The target is an ABM domain-containing protein from Mesorhizobium.

Target sequence: MIGVLTFLRSQPDRLAQTIDALQNVIAPSLASPGCLAIQLHADPRDACRLMIYEQWLSKTDFDVNGALPQSQRFWQNRSDYLQEDIDIQFFELVADASREGAADIGPPAGNSQPIPRKQPPGRAEASEL

Starting nanobody, numbered sequentially along the chain: EVQLVESGGGLVQPGGSLRLSCAASGRTTGALIMAWFRQAPGQEREFVAGIDWDGDRTLYADSVRGRFTNSRDNSKNTLYLQMNSLRAEDTAVYYCAADNNPGFALVSQEGQYKYWGQGTLVTVSS

This is the structural model for those sequences.
């Protein structure tokens, strides 16, 4: 099982198009065999700094998806969107504390955890973005 | 930015061997796909061998399959080409190329690669 971090920086005038193009890669990638998660993040201090986190069962599953025409359309043309080249980093899973899906936790409202928690008010301030 | 520096070229007799090295430096990316290309005088640059980011898969041009071995040492960010049973037609400038594209299937395509070395000359002659 591998984790993949991809760092990108969109051209200032192309942020919306970059996010749209990435979503067109991400959506079919989530449906690909061996994909467990894909998340697109932006730096809160500079929205043009983007990060993609991906989790895959195997390197082969990641490589097969990367070779698909819809993936290569973005990657081969990425300089049309980005002001600098991407930085991809690979990680192996050491420990997993992620939540499993819970059928009865109700609709997610930015938090899809399975249990109510007796927590310090959990980082509630983090949720007011 | 990735910088690539080839070494190990030289003069060798037919049937001989050489080992080329390509040291990658600069901004670290754990995911470079890498390849060797070569260009003989008056010819277009052609694919020789490619390797994925962890060295698990390789691809060879038919003209070198069974004679050349592509490998990498990620702890040193170095790509190698072991060339055995060299022939006169292997005479060329050999270039190292790299890119951050996550797909291995396109590794033989010259236009795929963003980063290129300056080349190292291999001459196979009696």
């Amino acid at each position: 099982m591998i984790g993949v971090l991809t760092f990108l920086r969109s051209q200032p005038d192309r942020l919306a198009q970059t996010i749209d193009a990435l979503q067109n890669v991400i959506a079919p990638s989530l449906a690909s065999p061996g994909c467990l998660a894909i998340q697109l993040h932006a730096d809160p201090r500079d929205a043009c700094r983007l990060m993609i986190y991906e989790q895959w069962l195997s390197k082969t599953d990641f490589d097969v998806n990367g070779a698909l025409p819809q993936s290569q359309r973005f990657w081969q043309n990425r300089s049309d969107y980005l002001q600098e080249d991407i930085d991809i980093q690979f990680f192996e899973l050491v420990a997993d504390a992620s939540r499993e899906g819970a059928a009865d936790i109700g609709p997610p409202a930015g938090n899809s955890q399975p249990i109510p928690r007796k927590q310090p008010p959990g980082r509630a301030e983090a949720s007011e973005l | 930015e990735v910088q690539l520096v080839e070494s190990g070229g030289g003069l060798v007799q037919p049937g001989g061997s050489l080992r080329l090295s390509c040291a990658a430096s600069g901004r670290t990316t754990g995911a470079l796909i890498m390849a060797w290309f070569r260009q003989a005088p008056g010819q277009e640059r052609e694919f020789v061998a490619g390797i994925d980011w962890d060295g698990d898969r390789t691809l060879y041009a038919d003209s070198v399959r069974g004679r050349f071995t592509n490998s990498r040492d990620n702890s040193k960010n170095t790509l190698y080409l072991q060339m055995n049973s060299l022939r006169a037609e292997d005479t060329a400038v050999y270039y190292c190329a790299a890119d951050n594209n996550p797909g291995f299937a396109l590794v033989s395509q010259e236009g795929q690669y963003k980063y290129w070395g300056q080349g190292t000359l291999v001459t196979v002659s009696s």

All structures and binding outcomes described here are computed predictions, not measurements.

## Step 1: position 52

Mutating the binder's aspartate 52 to glycine is predicted to be neutral. In CDR2, Asp52 forms a salt bridge with target Lys59 but also lies near target Asp63. Glycine removes both the attraction and the repulsion, which may cancel. The starting design remains the running best.

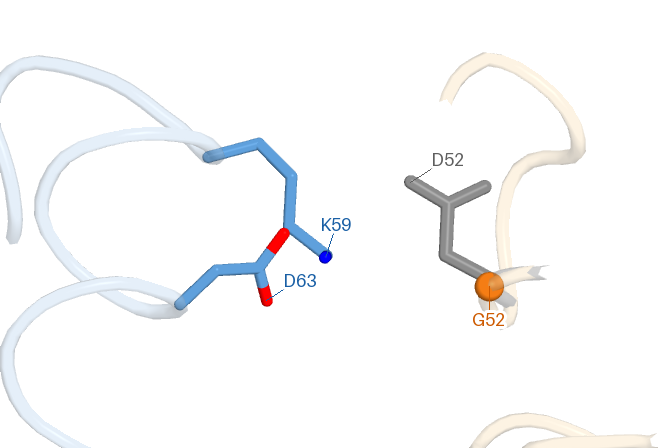
Aspartate 52 to glycine near target Lys59 and Asp63, with the old side chain gray, the new residue orange and target residues blue. In every panel, a dashed line is a polar contact in that particular model; the text counts only contacts that most of the models share.

## Step 2: position 105

With alanine 105 to threonine in CDR3, computed binding goes up sharply. Ala105 only grazes target Ala67, whereas Thr105 packs against target Asp63 and Ala67 and hydrogen-bonds to the Asp63 backbone. Its hydroxyl and methyl groups probably anchor the loop on this helix. Other contacts shift: binder Asp56 pairs with target Lys59, and binder Pro102 leaves target Trp75 and reaches Phe90. The mutation is carried forward.

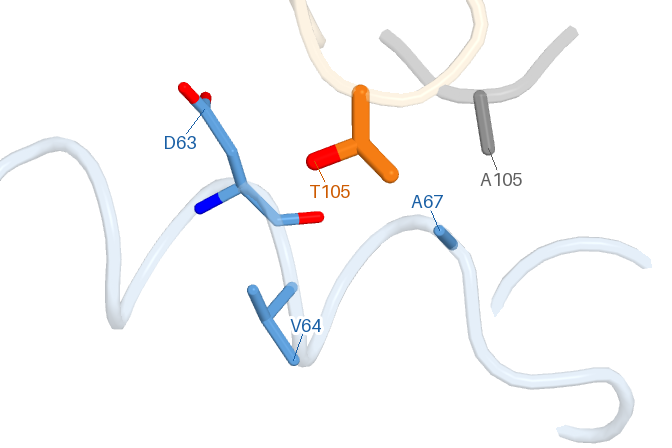
Alanine 105 to threonine, with target Asp63, Val64 and Ala67.

## Step 3: positions 31, 54 and 106

Together, alanine 31 to serine, aspartate 54 to tyrosine and leucine 106 to asparagine are predicted to weaken binding greatly. In the running best, CDR1 Ala31 shares a backbone hydrogen bond with target Ile88 and rests on Phe90. Binder Asp54 pairs with target Lys59, and binder Leu106 covers target Ala67 and Gln72. Removing a charge while making two nonpolar contacts polar may be costly, but the variant cannot be placed reliably on the target. It is dropped.

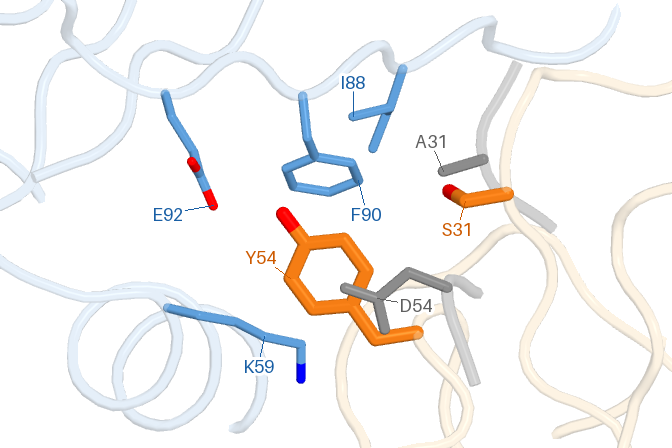
Alanine 31 to serine and aspartate 54 to tyrosine, with target Lys59, Ile88 and Phe90.

## Step 4: positions 54, 100 and 106

For aspartate 54 to serine, asparagine 100 to valine and leucine 106 to methionine, the predicted effect is strongly negative. Ser54 replaces the salt bridge to target Lys59 with a hydrogen bond and packing. In CDR3, Val100 loosens the contact with target Asp85 and Ile86, and Met106 leaves target Ala67 and only brushes Gln72 and Gln76. Any of these losses could contribute, and no mutation is kept.

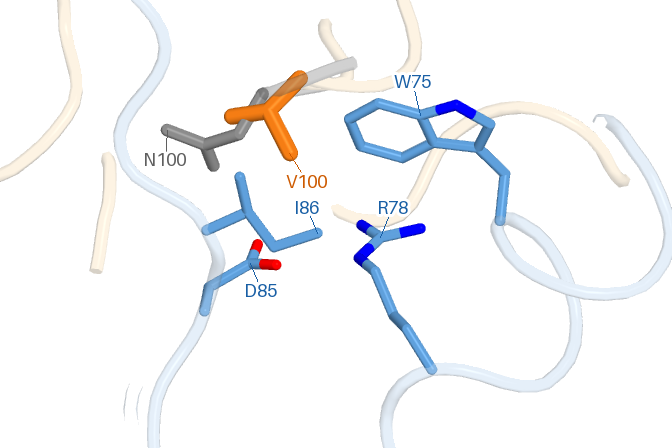
Asparagine 100 to valine, with target Trp75, Arg78, Asp85 and Ile86.

## Step 5: positions 31, 102 and 114

Combining alanine 31 to phenylalanine, proline 102 to valine and lysine 114 to glutamine is predicted to be highly deleterious. Phe31 loses alanine's hold on the target strand, perhaps because the ring does not fit. Val102 also leaves strand residues Ile88 and Phe90, settling on target Phe62 and Trp75. In CDR3, Gln114 trades a salt bridge with target Asp85 for a hydrogen bond to target Arg78. The running best stands.

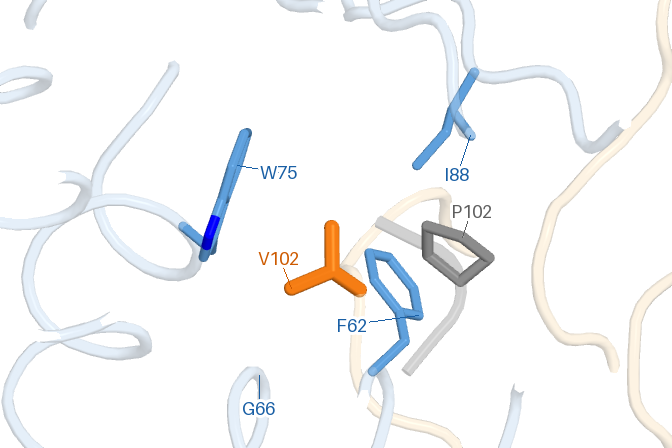
Proline 102 to valine, with target Phe62, Trp75 and Ile88 and the old binder overlaid on the new pose.

## Step 6: position 54

When the sole mutation is aspartate 54 to glutamine, computed binding goes down steeply. Gln54 still lies against target Lys59 but has no charge to pair with it, and binder Asp56 loses its own bridge to that lysine. This suggests that the short, acidic side chain helps hold CDR2 around Lys59 in this design. Asp54 is retained.

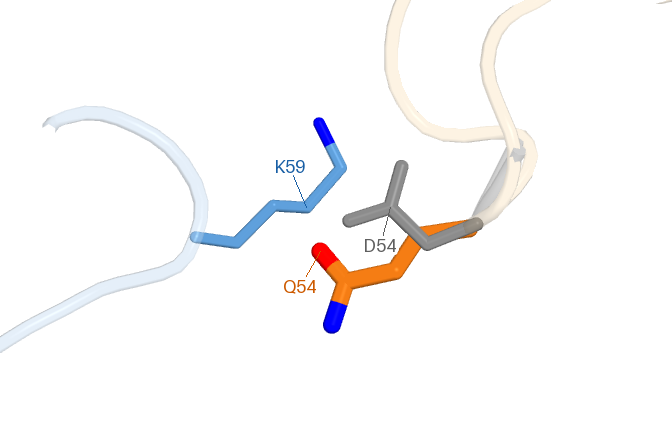
Aspartate 54 to glutamine, with target Lys59 and the old binder overlaid on the new pose.

## Step 7: positions 30, 54 and 115

Glycine 30 to proline, aspartate 54 to phenylalanine and tyrosine 115 to phenylalanine are jointly predicted to weaken binding severely. Each removes a polar interaction: the CDR1 backbone hydrogen bond to target Asp87, the salt bridge to target Lys59, and the hydrogen bond to target Asp85, respectively. Both new rings pack against the former partners, which apparently does not compensate. The set is discarded.

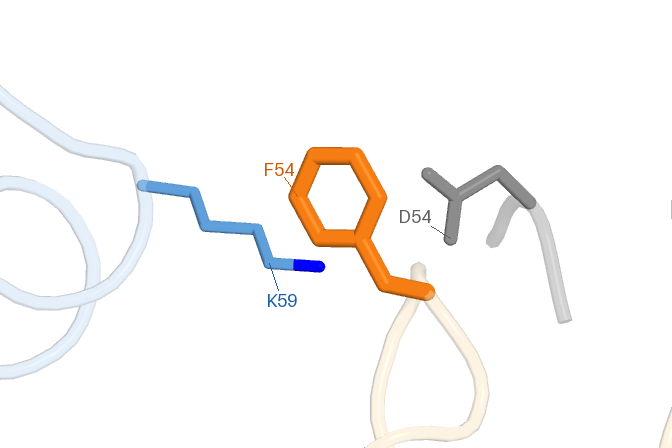
Aspartate 54 to phenylalanine, with target Lys59.

## Step 8: positions 99, 105 and 106

Aspartate 99 to tryptophan, threonine 105 to asparagine and leucine 106 to arginine have a large negative predicted effect. They replace the CDR3 residues that pair with target Arg78 and fit against target Asp63, Ala67 and Gln72. The larger side chains may suit this surface poorly, though the modelled complex is too uncertain to show how. The running best is unchanged.

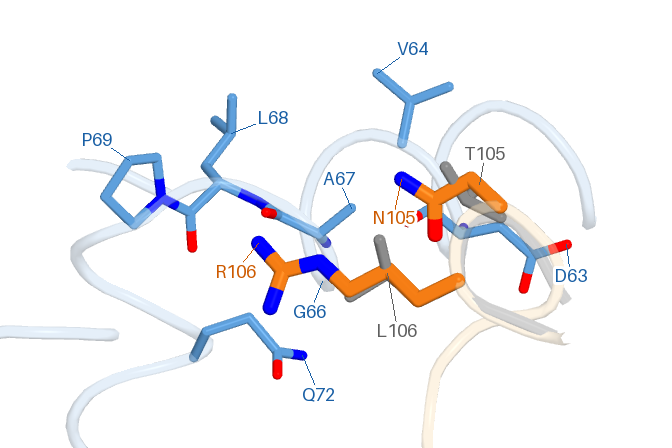
Threonine 105 to asparagine and leucine 106 to arginine, overlaid on the earlier pose, with target Asp63, Ala67 and Gln72.

## Step 9: position 103

Changing glycine 103 to tryptophan in CDR3 leaves computed binding about the same. Gly103 scarcely reaches target Asp63, while the indole ring spreads over target Phe62, Gly66, Gln72 and Trp75. There appears to be room for a large aromatic group, but the contacts do not explain why filling it brings no gain. The running best keeps Gly103.

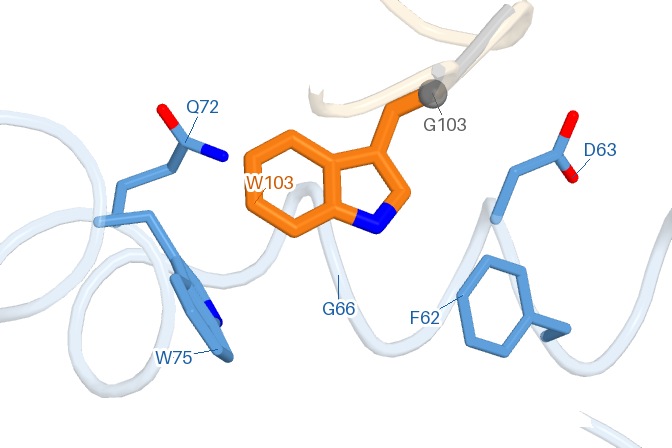
Glycine 103 to tryptophan, with target Phe62, Gly66, Gln72 and Trp75.

## Step 10: positions 54, 101 and 102

With aspartate 54 to glycine, asparagine 101 to aspartate and proline 102 to valine, computed binding goes down. Target Lys59 loses its bridges to binder positions 54 and 56. Binder Asp101 supplies a new one, but at the likely price of sitting near target Asp63. Val102 again gives up target Ile88 and Phe90 and rests on Trp75. None of the three is adopted.

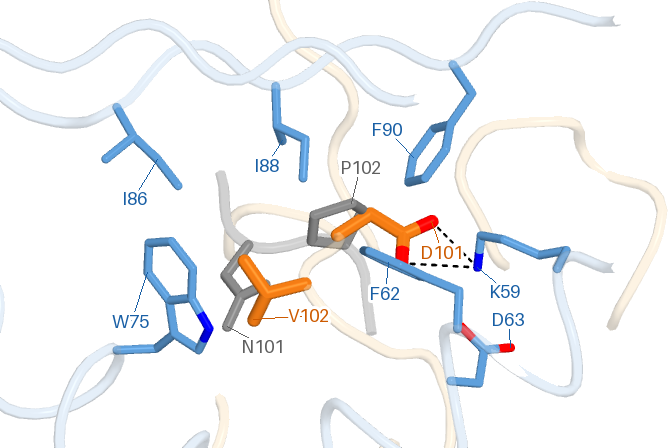
Asparagine 101 to aspartate and proline 102 to valine, with target Lys59, Asp63, Trp75 and Phe90.

## Step 11: positions 27, 99 and 101

The combination of arginine 27 to asparagine, aspartate 99 to histidine and asparagine 101 to aspartate is predicted to be strongly deleterious. In the running best, CDR1 Arg27 pairs with target Glu84 and hydrogen-bonds to the Asp85 backbone. Binder Asp99 pairs with target Arg78, and binder Asn101 touches target Trp75. Losing two charge pairs is a plausible cause, although no dependable pose emerges. The variant is set aside.

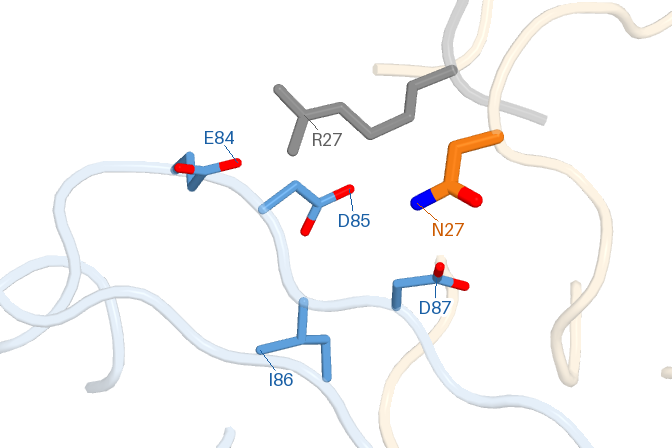
Arginine 27 to asparagine, with target Glu84, Asp85, Ile86 and Asp87.

## Step 12: positions 29, 52 and 115

After threonine 29 to asparagine, aspartate 52 to glutamate and tyrosine 115 to glutamine, computed binding falls far below that of the running best, which stays. Before mutation, binder Thr29 skims target Asp87, binder Asp52 pairs with target Lys59, and binder Tyr115 hydrogen-bonds to target Asp85. Glutamate keeps the charge and glutamine can still donate hydrogen bonds, so reach or shape may matter, but the variant's placement is unresolved.

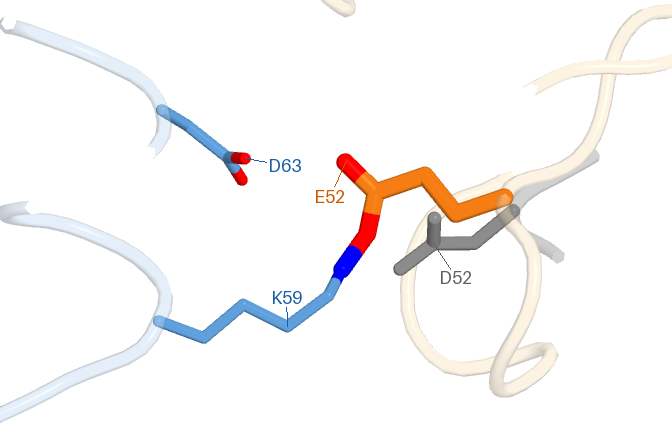
Aspartate 52 to glutamate, with target Lys59 and Asp63.

## Step 13: positions 54, 57 and 100

Aspartate 54 to glutamate, arginine 57 to threonine and asparagine 100 to tyrosine are predicted to weaken binding greatly. Although acidic, Glu54 hardly meets target Lys59, suggesting that length matters as well as charge. Thr57 in CDR2 loses the salt bridge to target Asp63, and binder Tyr100 keeps contact with target Ile86 but not Asp85. These mutations are not carried forward.

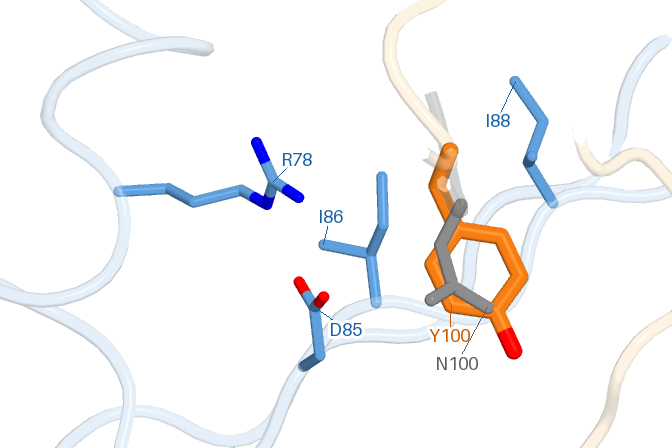
Asparagine 100 to tyrosine, with target Arg78, Asp85, Ile86 and Ile88.

## Step 14: position 114

For lysine 114 to arginine, the predicted effect is strongly negative. The salt bridge to target Asp85 survives, but the larger guanidinium group also presses against target Arg78. Repulsion between these positive charges is a likely cause, and binder Pro102 also loses contact with target Phe90. Lys114 stays.

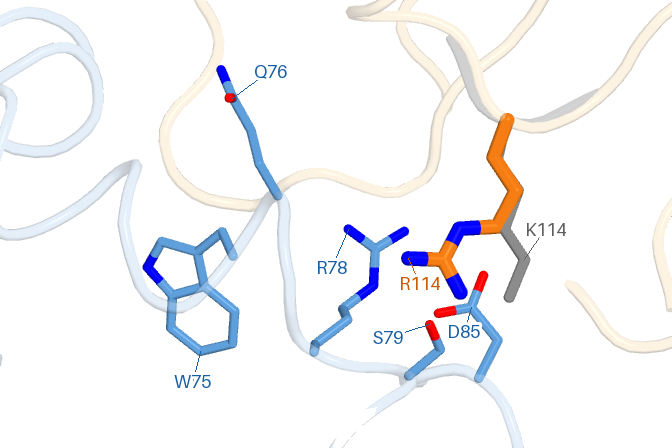
Lysine 114 to arginine, with target Trp75, Arg78 and Asp85.

## Step 15: positions 29, 102 and 103

Together, threonine 29 to arginine, proline 102 to alanine and glycine 103 to tryptophan are predicted to strengthen binding. Arg29 only skims target Asp87 and Gln89, Ala102 preserves the packing against target Ile88 and Phe90, and Trp103 covers target Asp63, Gly66 and Trp75. Target Asp63 also gains hydrogen bonds from the binder's Phe104 backbone and Thr105.

Trp103 alone is neutral in step 9, so the gain seems to need at least one accompanying mutation. Removing proline may let the loop settle around the ring, but no variant isolates this. All three enter the running best.

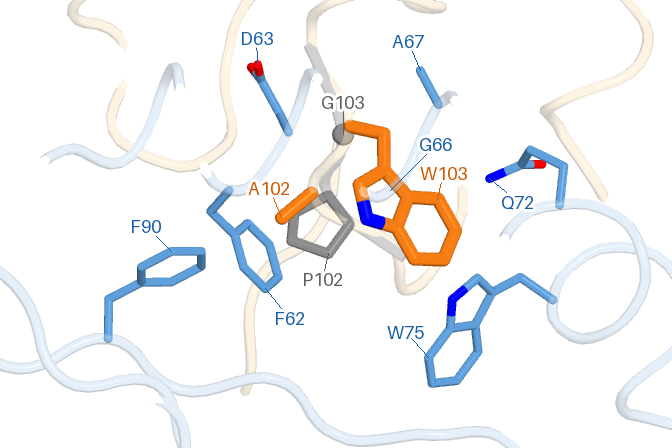
Proline 102 to alanine and glycine 103 to tryptophan, with target Asp63, Gly66, Trp75 and Phe90.

## Step 16: positions 56, 106 and 115

With aspartate 56 to tyrosine, leucine 106 to isoleucine and tyrosine 115 to leucine, computed binding goes down sharply. In the running best, Asp56 pairs with target Lys59, Leu106 lies against target Ala67 and Gln72, and Tyr115 makes only marginal contact with target Asp85. The lost charge or altered branching could matter, but without a reliable pose the cause remains open. The variant is dropped.

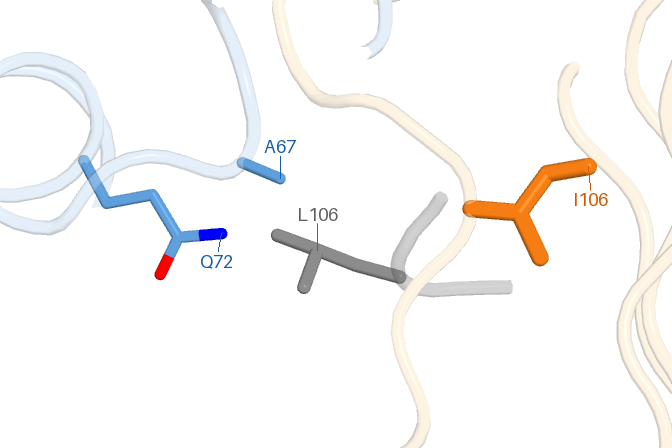
Leucine 106 to isoleucine, with target Ala67 and Gln72.

## Step 17: positions 57, 100 and 101

Combining arginine 57 to lysine, asparagine 100 to arginine and asparagine 101 to glycine is predicted to be beneficial. Lys57 keeps the hydrogen bond to target Thr60 and the bridge to Asp63 while no longer crowding target Lys59, which may relieve repulsion. Arg100 packs against target Ile86 as well as Asp85, and Gly101, like its predecessor, makes little contact. The gain comes even though binder Asp54 and Asp56 lose their bridges to target Lys59. No single mutation can be credited, and all three are kept.

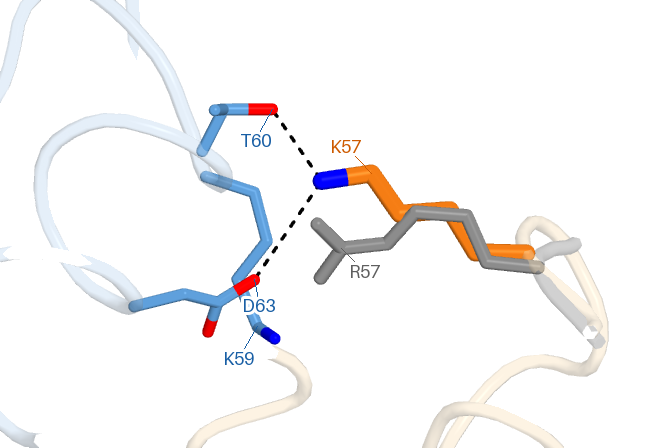
Arginine 57 to lysine, with target Lys59, Thr60 and Asp63.

## What the predictions favor

The step 17 design is the best overall, with predicted binding far stronger than at the start. It carries the new residues Arg29, Lys57, Arg100, Gly101, Ala102, Trp103 and Thr105.

Final sequence: EVQLVESGGGLVQPGGSLRLSCAASGRTRGALIMAWFRQAPGQEREFVAGIDWDGDKTLYADSVRGRFTNSRDNSKNTLYLQMNSLRAEDTAVYYCAADRGAWFTLVSQEGQYKYWGQGTLVTVSS

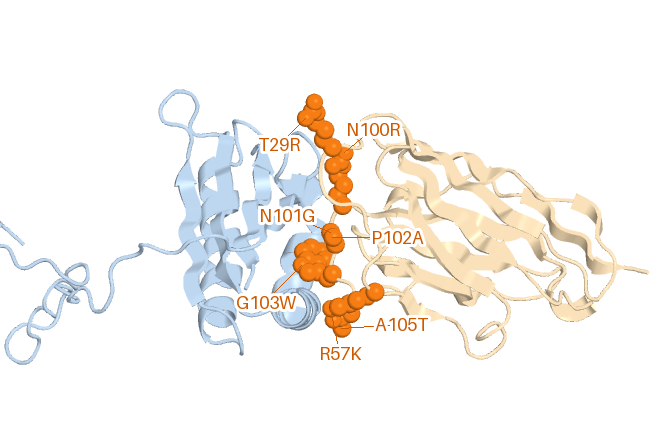
The final complex, with the target pale blue, the binder pale orange and side chains that differ from the start as orange spheres.

The predictions favor a CDR3 that fits closely against the target's helices. Thr105 has the clearest support, combining packing with hydrogen bonds to the target backbone at Asp63 and Val64. Beside it, nonpolar Leu106 covers target Ala67 and Gln72, and aromatic Trp103 lies on target Phe62 and Trp75, though it accompanies a gain only in combination. Along the target strand at Ile88 and Phe90, the favored design uses small residues at binder positions 31 and 102, supported by the ring of binder Trp53.

Around this core, the predictions favor matched charges: binder Asp52 with target Lys59, binder Lys57 with target Asp63, binder Asp99 with target Arg78, and binder Lys114 with target Asp85. Binder Arg27 and Tyr115 add hydrogen bonds to that last aspartate. Binder Asp54 appears worth keeping, since every variant replacing it fares worse, although its bridge is absent from the final model.

The predictions disfavor arginine at 114, where it crowds target Arg78. Less certainly, because the evidence comes from combined mutations, they also disfavor bulk at 31, valine at 102, replacing Leu106, and exchanging charged or hydrogen-bonding partners for purely hydrophobic ones.